The target was a TetR family transcriptional regulator C-terminal domain-containing protein from Mycobacterium sp.

Target sequence: MDVLDDSGDDASALWLEAWSLGRRNAPLAAEAKELTGEWLDCIADIVRAGVADGEFRVADVDVAARRLLTMIDGLGAQKVVRAVPSDEAKHIARAYFASELGVAG

Starting minibinder sequence: MEEEEEEEEAKKRLEKYAEIAIKHAEKMMKNPEKAQKFKNQLAKFVEISADDDDDDDDDDDDDDDYKSSLLDKIIDLLILFKIFQIEHFKPLLQ

Predicted starting complex, target first:
Amino acid sequence: MDVLDDSGDDASALWLEAWSLGRRNAPLAAEAKELTGEWLDCIADIVRAGVADGEFRVADVDVAARRLLTMIDGLGAQKVVRAVPSDEAKHIARAYFASELGVAG
Amino acid sequence: MEEEEEEEEAKKRLEKYAEIAIKHAEKMMKNPEKAQKFKNQLAKFVEISADDDDDDDDDDDDDDDYKSSLLDKIIDLLILFKIFQIEHFKPLLQ
């Protein structure tokens, strides 16, 4: 089931709105910043666990986590405005994750 | 045999990664009921991804396929976390 296509697009659209409104709404910006930080920390912990397991090869976990977060957010935003087809976004994300996490390809 | 071991390891790692995501969700929400809902959702995601992998009749020409599937599942996990976050954030947008 393609939960990613429908629910992910709805979430990306709401995040786009939050980013736009946050420019003029300090409490909203603070909340968005906090949630972004929590997602970044989550990604970093998962990457760290994969490095410890020998699954990933990553020189700088925090940099990798921010790159992965940025790729998901950017592709999500582009999908919302249909600037990238869903299949292409999936291929780009997978290839990028493999490259950043040092997974053999 | 070797393929079954690699799949068991992949399931174990996905479960580990999902538990990490659950712990972050619990901190973020500070609401045990919402955190439990996300936890249940992730538990189903992990079970479906591991149990529904049908190895007997599938085309498994390449051992690297289980690693690609794991990356796809990790990406899905992170997007589910993003979806979960927006449920907390949505009331503030209105």

All structures and effects on binding were computed, and are presumably reasonable estimates rather than measurements.

The first candidate changed binder Lys67, which lay against target Val103 from the binder's third helix, to Thr. The predicted effect was neutral for binding, and the starting sequence remained the working design. Thr67 had no lasting contact with the target, while binder Asp72 and Asp76 reached target Lys90, the latter through a salt bridge. The Val103 contact was probably either dispensable or offset by these gains.

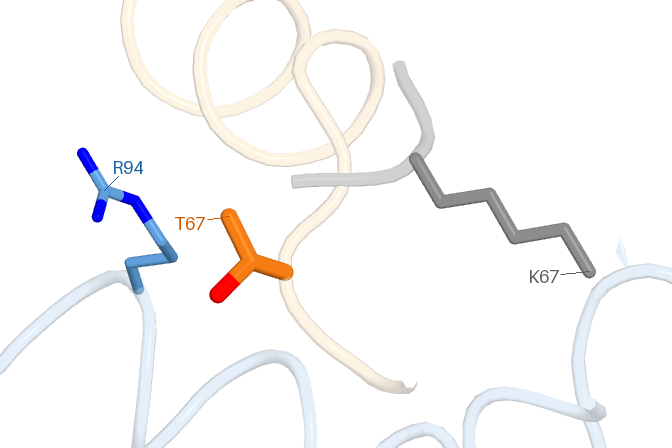
Lys67 to Thr near target Arg94, with the old binder laid onto the new pose, the old side chain in gray, the new one in orange and the target residue in blue. Only one of the repeated predictions is pictured each time, with dashes for its possible hydrogen bonds; the description keeps to bonds found in a majority of the models.

Binder Ile74, which rested on target Phe56 from the same helix, was changed to His. The model suggested that this left affinity lower than before, and the substitution was discarded. His74 still met Phe56, although binder Leu71 lost target Val103 amid other shifts. A polar imidazole may have suited this hydrophobic neighbourhood less well than an aliphatic side chain.

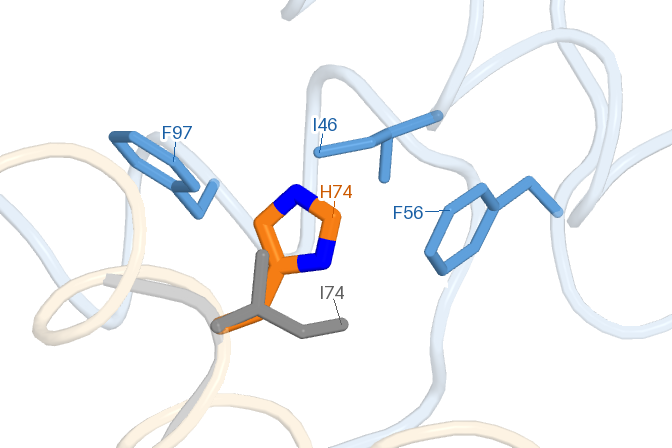
Ile74 to His, with target Ile46, Phe56 and Phe97.

A candidate carrying Leu70 to Asn, at a third-helix position that leaned on target Glu55, was compared with the working design. Its predicted binding was judged about equivalent, so Leu70 stayed. Asn70 only grazed Glu55, which gained a hydrogen bond from binder Tyr17. Leucine beside a charged loop residue had presumably contributed little.

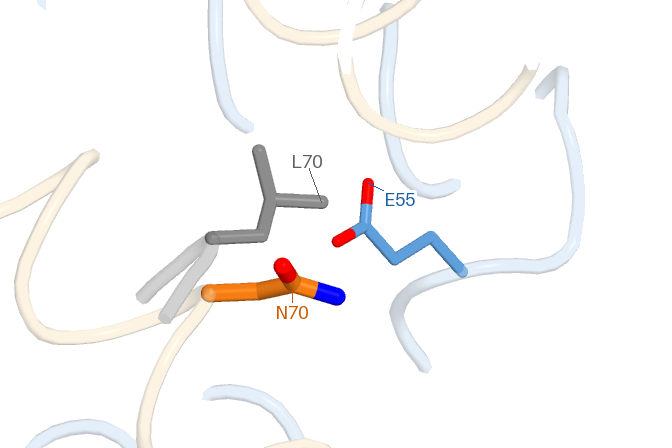
Leu70 to Asn, with target Glu55.

Lys82 to Arg altered a third-helix residue that lay against target Trp15 and Trp39 and formed a salt bridge with target Asp73. Computed binding was better than that of the working design, and this candidate took its place. Arg82 preserved those contacts, added a hydrogen bond to target Thr36, and made another from its own backbone to Trp15. The longer side chain and flat guanidinium group probably allowed it to reach more polar partners while remaining against the aromatic rings.

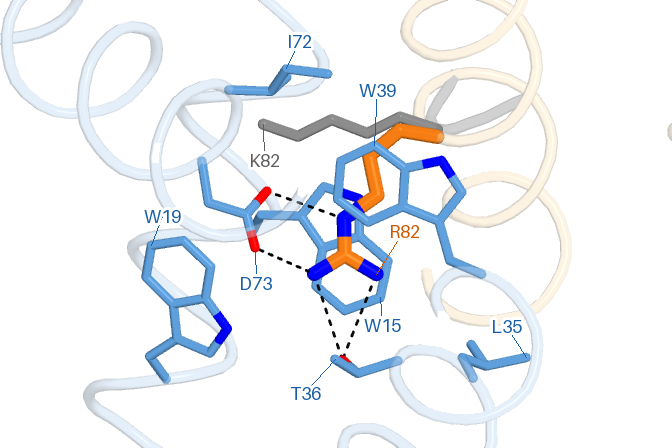
Lys82 to Arg, with target Trp15, Thr36, Trp39 and Asp73 among the residues drawn.

About a turn along the helix, binder Gln85 was changed to Tyr. The glutamine had touched target Trp15 and Leu35 and hydrogen-bonded to the Leu35 backbone. The modelled effect was unfavorable for binding, and Gln85 was retained. Tyr85 lay against target Leu35, Glu38 and Trp39, but lacked the Trp15 contact and the backbone bond, and binder Arg82 lost its bond to target Thr36. The bulky ring apparently could not reproduce the geometry of the amide and may have disturbed the neighbouring arginine.

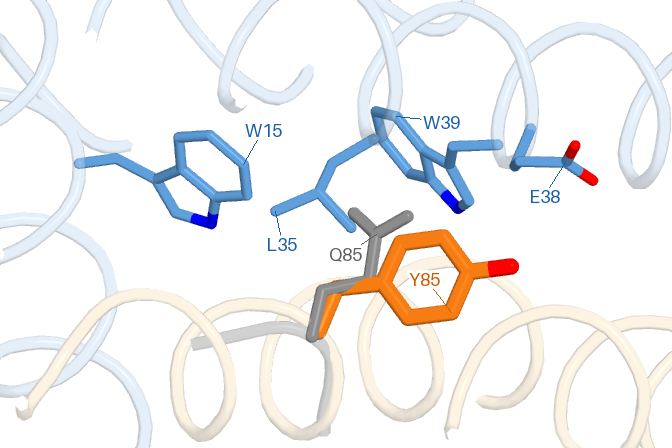
Gln85 to Tyr, with target Trp15, Leu35, Glu38 and Trp39.

Binder Arg82, then engaged with target Trp15, Thr36, Trp39 and Asp73, was changed to Ile. The prediction put affinity far lower than before, and the arginine was kept. Of those partners, Ile82 reached only Trp39. Other interactions also disappeared, including the hydrogen bond from the backbone of binder Leu78 to Trp39. A short, branched, uncharged side chain could neither pair with Asp73 nor donate hydrogen bonds, which probably accounted for much of the large loss.

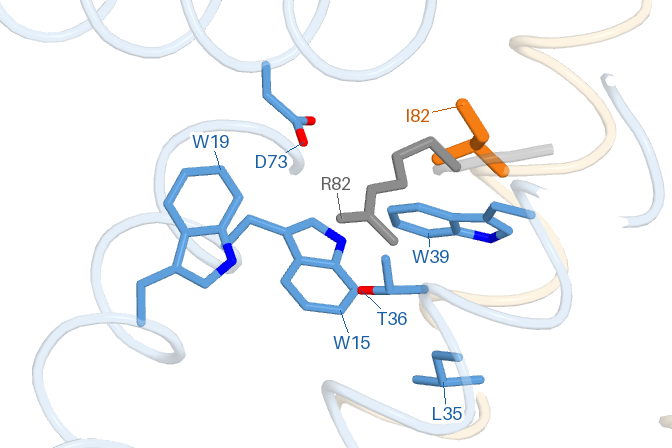
Arg82 to Ile, with target residues including Trp15, Thr36, Trp39 and Asp73.

In the binder's first helix, Ala21 only brushed target Cys42. The Ala21 to Gln candidate was set against the working design, and its expected binding was judged similar, so it was not adopted. Gln21 settled against target Cys42 and Ile46, while binder Arg13 and Tyr17 lost hydrogen bonds to target Asp53. The added packing may have been balanced by these losses.

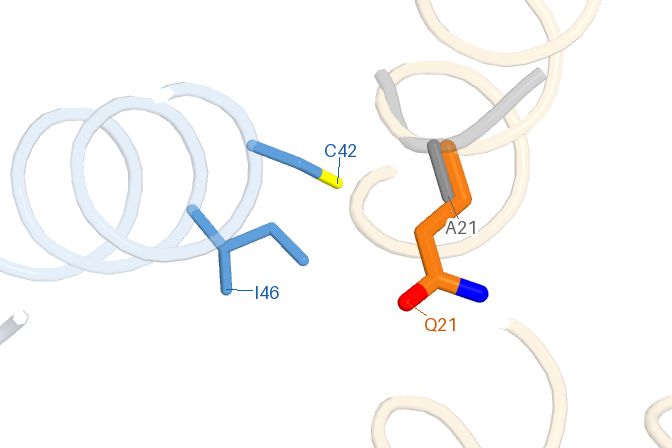
Ala21 to Gln, with target Cys42 and Ile46.

His88 to Arg changed a third-helix residue that had touched target Leu35 in the starting design but by this stage had no stable partner. Predicted binding surpassed that of the working design, and the substitution was carried forward alongside Arg82. Arg88 lay against target Glu31 and Leu35 and formed salt bridges with Glu31, Glu34 and Glu38, although binder Phe89 gave up target Glu31 and Ala32 and gained Leu14. The glutamates occupied successive turns of a target helix, creating an acidic strip that a long, positively charged side chain seemed well suited to complement.

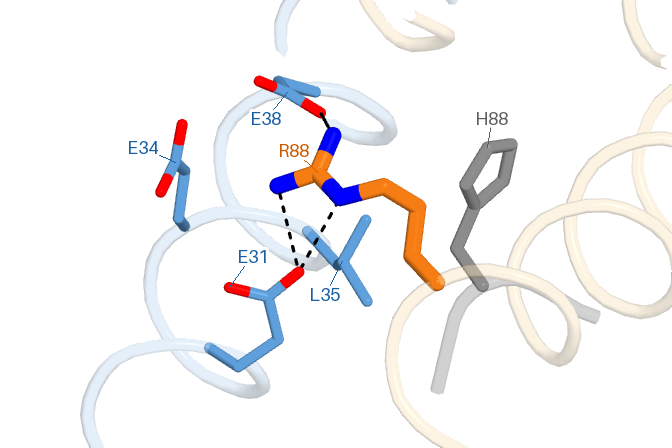
His88 to Arg, with target Glu31, Glu34, Leu35 and Glu38.

Binder Lys37, in the second helix and without persistent target contact, was changed to Glu. The computed effect on binding was neutral, and the working design was unchanged. Glu37 likewise found no partner on the target, so the reversed charge was probably too remote to matter.

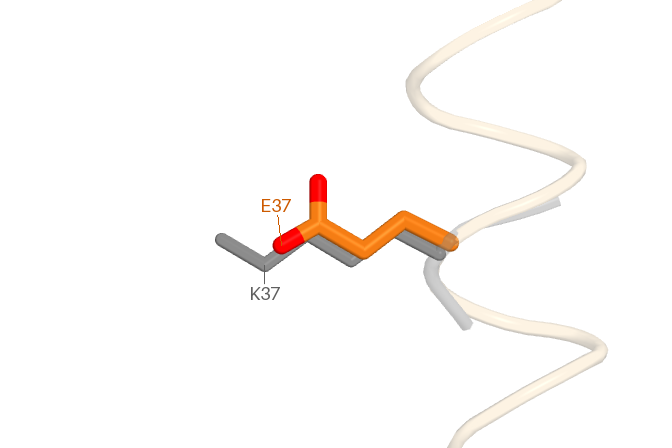
Lys37 to Glu, with no target residue close enough to be drawn.

Near the end of the third helix, binder Phe89 was changed to Met. Its ring had covered a hydrophobic patch formed by target Leu14, Trp15, Ala18, Leu28 and Leu35. The model suggested that affinity stayed about where it was, and Phe89 was retained. Met89 exchanged Leu14 for target Ala32 and kept the other contacts, implying that a flexible nonpolar chain could serve here about as well as an aromatic ring.

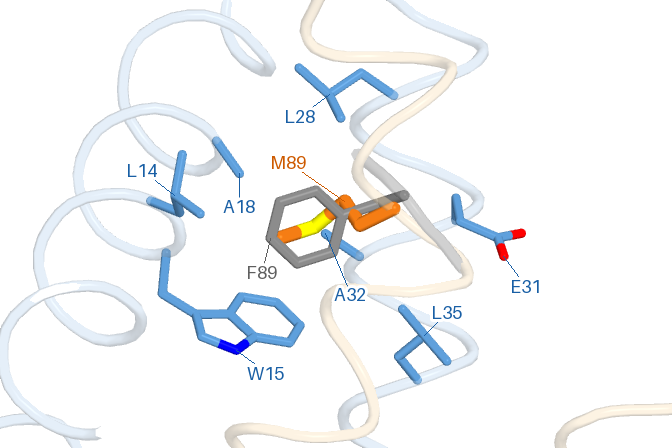
Phe89 to Met, with target Leu14, Trp15, Ala18, Leu28, Glu31, Ala32 and Leu35.

Binder Leu93 sat a turn further on, against target Leu14, Glu17, Ala18 and Leu28. When the Leu93 to Ile candidate was compared with the working design, its modelled binding was judged comparable, and it was set aside. Ile93 reached target Leu21 in place of Leu14 and held the remaining contacts. The isomers probably buried similar amounts of nonpolar surface.

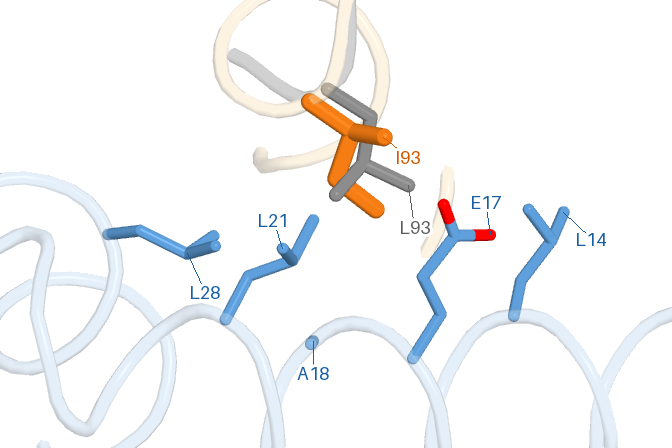
Leu93 to Ile, with target Leu14, Glu17, Ala18, Leu21 and Leu28.

Gln85 to Leu replaced the binder residue that touched target Trp15 and Leu35 and bonded to the latter's backbone. Binding was predicted to be worse than that of the working design, which kept its glutamine. Leu85 contacted only target Trp39, and several contacts shifted elsewhere. Leucine and tyrosine had both forfeited the Trp15 contact and the backbone hydrogen bond, suggesting that the position needed a well-placed polar group more than hydrophobic bulk.

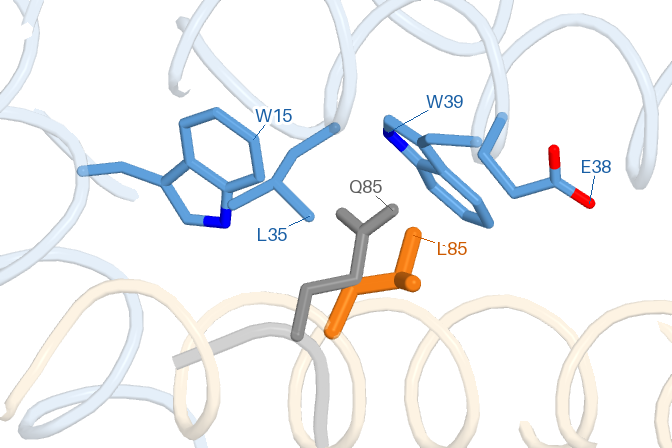
Gln85 to Leu, with target Trp15, Leu35, Glu38 and Trp39.

Binder Ile79, in the third helix, was changed to Asp. It had initially rested on target Leu4, but in the working design only skimmed target Ile72. The expected effect was unfavorable for binding, and the substitution was dropped. Asp79 met target Asp2 and Val3, while the losses elsewhere included the bond between binder Arg82 and target Thr36. A carboxylate near acidic and nonpolar residues may have been costly, as may aspartate's weak tendency to form helices.

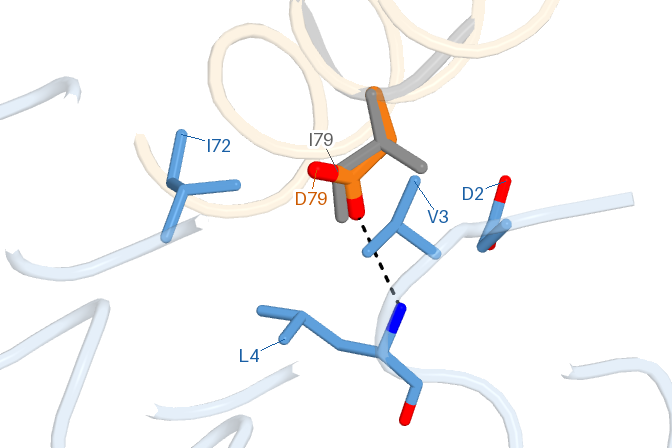
Ile79 to Asp, with target Asp2, Val3, Leu4 and Ile72.

Binder Phe89, still spread across target Leu14, Trp15, Ala18, Leu28 and Leu35, was changed to Val. According to the model, affinity remained roughly as before, and the phenylalanine stayed. Val89 touched only Trp15, so the contacts did not readily explain the result. The Trp15 contact, shared by phenylalanine, methionine and valine, may have been sufficient.

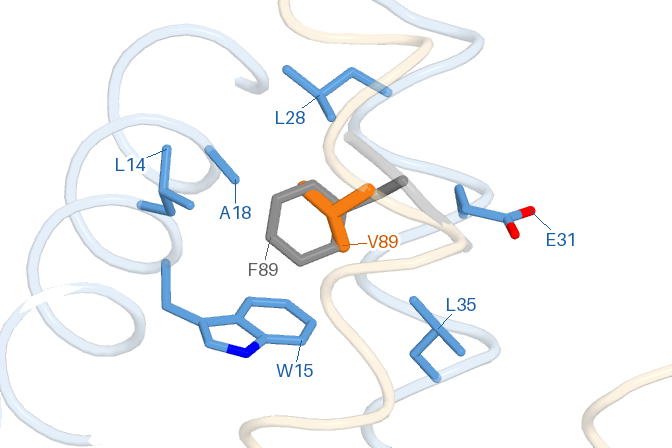
Phe89 to Val, with target Leu14, Trp15, Ala18, Leu28, Glu31 and Leu35.

In the first helix, binder Arg13 lay against target Glu55 and formed a salt bridge with it. The Arg13 to Tyr candidate was assessed against the working design; its computed binding was judged much the same, and it was not taken forward. Tyr13 contacted target Asp53 and Glu55 and hydrogen-bonded to the latter, which plausibly compensated for the missing ion pair.

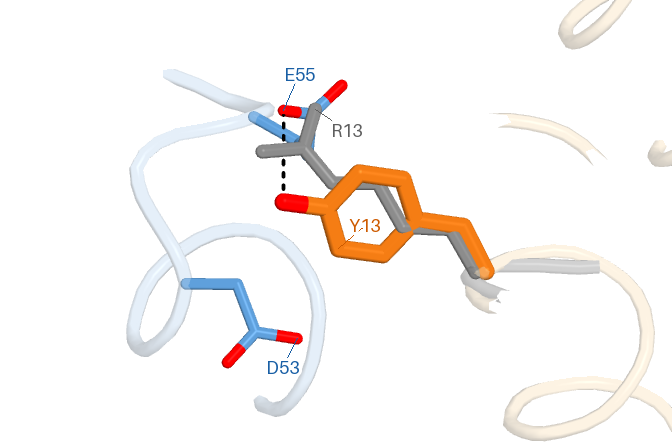
Arg13 to Tyr, with target Asp53 and Glu55.

Arg82 to Lys restored the original binder residue at the site bordered by target Trp15, Thr36, Trp39 and Asp73. Predicted binding fell below that of the working design, so Arg82 remained. Lysine kept the salt bridge and lay against both tryptophans, but the hydrogen bonds to Thr36 and Trp15 were gone. This mirrored the earlier exchange and supported the inference that those bonds underlay arginine's advantage, with or without binder Arg88.

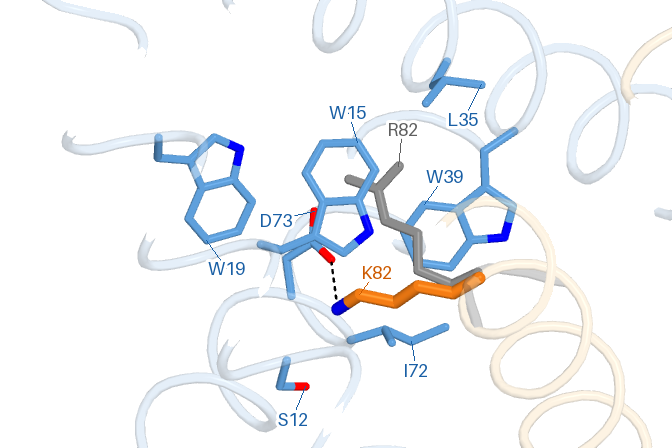
Arg82 to Lys, with target residues including Trp15, Trp19, Trp39 and Asp73.

The best design overall combined Lys82 to Arg with His88 to Arg. It was predicted to bind far better than the starting design, and its interface was modelled with confidence.

Final sequence: MEEEEEEEEAKKRLEKYAEIAIKHAEKMMKNPEKAQKFKNQLAKFVEISADDDDDDDDDDDDDDDYKSSLLDKIIDLLILFRIFQIERFKPLLQ

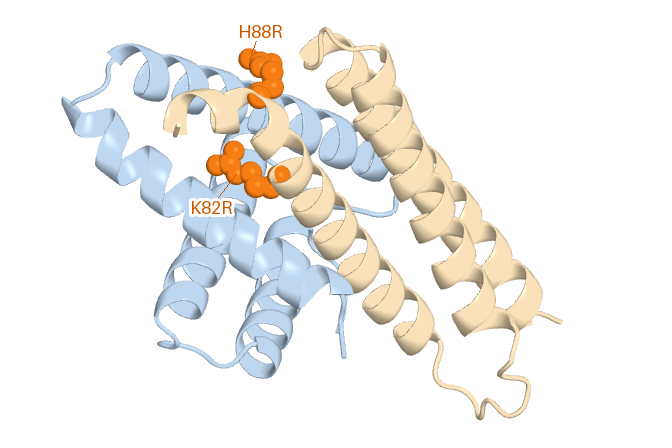
The whole final complex, with the target in pale blue, the binder in pale orange and the substituted side chains, Arg82 and Arg88, as orange spheres.

Taken together, the predictions favored a binder whose third helix carried most of the interface and placed specific polar groups among hydrophobic contacts. They favored arginine at position 82, against target Trp15 and Trp39 and within reach of Thr36 and Asp73; glutamine at 85, bonded to the backbone of target Leu35; and arginine at 88, facing target Glu31, Glu34 and Glu38. Binder Leu71, Ile75, Leu78, Phe81, Ile83 and Ile86 supplied nonpolar packing, supported by Tyr17, Ile20 and His24 from the first helix, although none of these was varied. Binder positions 89 and 93 accepted the other nonpolar residues tried, and the substitutions at 13, 21, 37, 67 and 70 made little predicted difference. The predictions argued against replacing the binder's isoleucines with histidine at 74 or aspartate at 79, against tyrosine or leucine at 85, and most strongly against trading the long, positively charged side chain at 82 for a short hydrophobic one.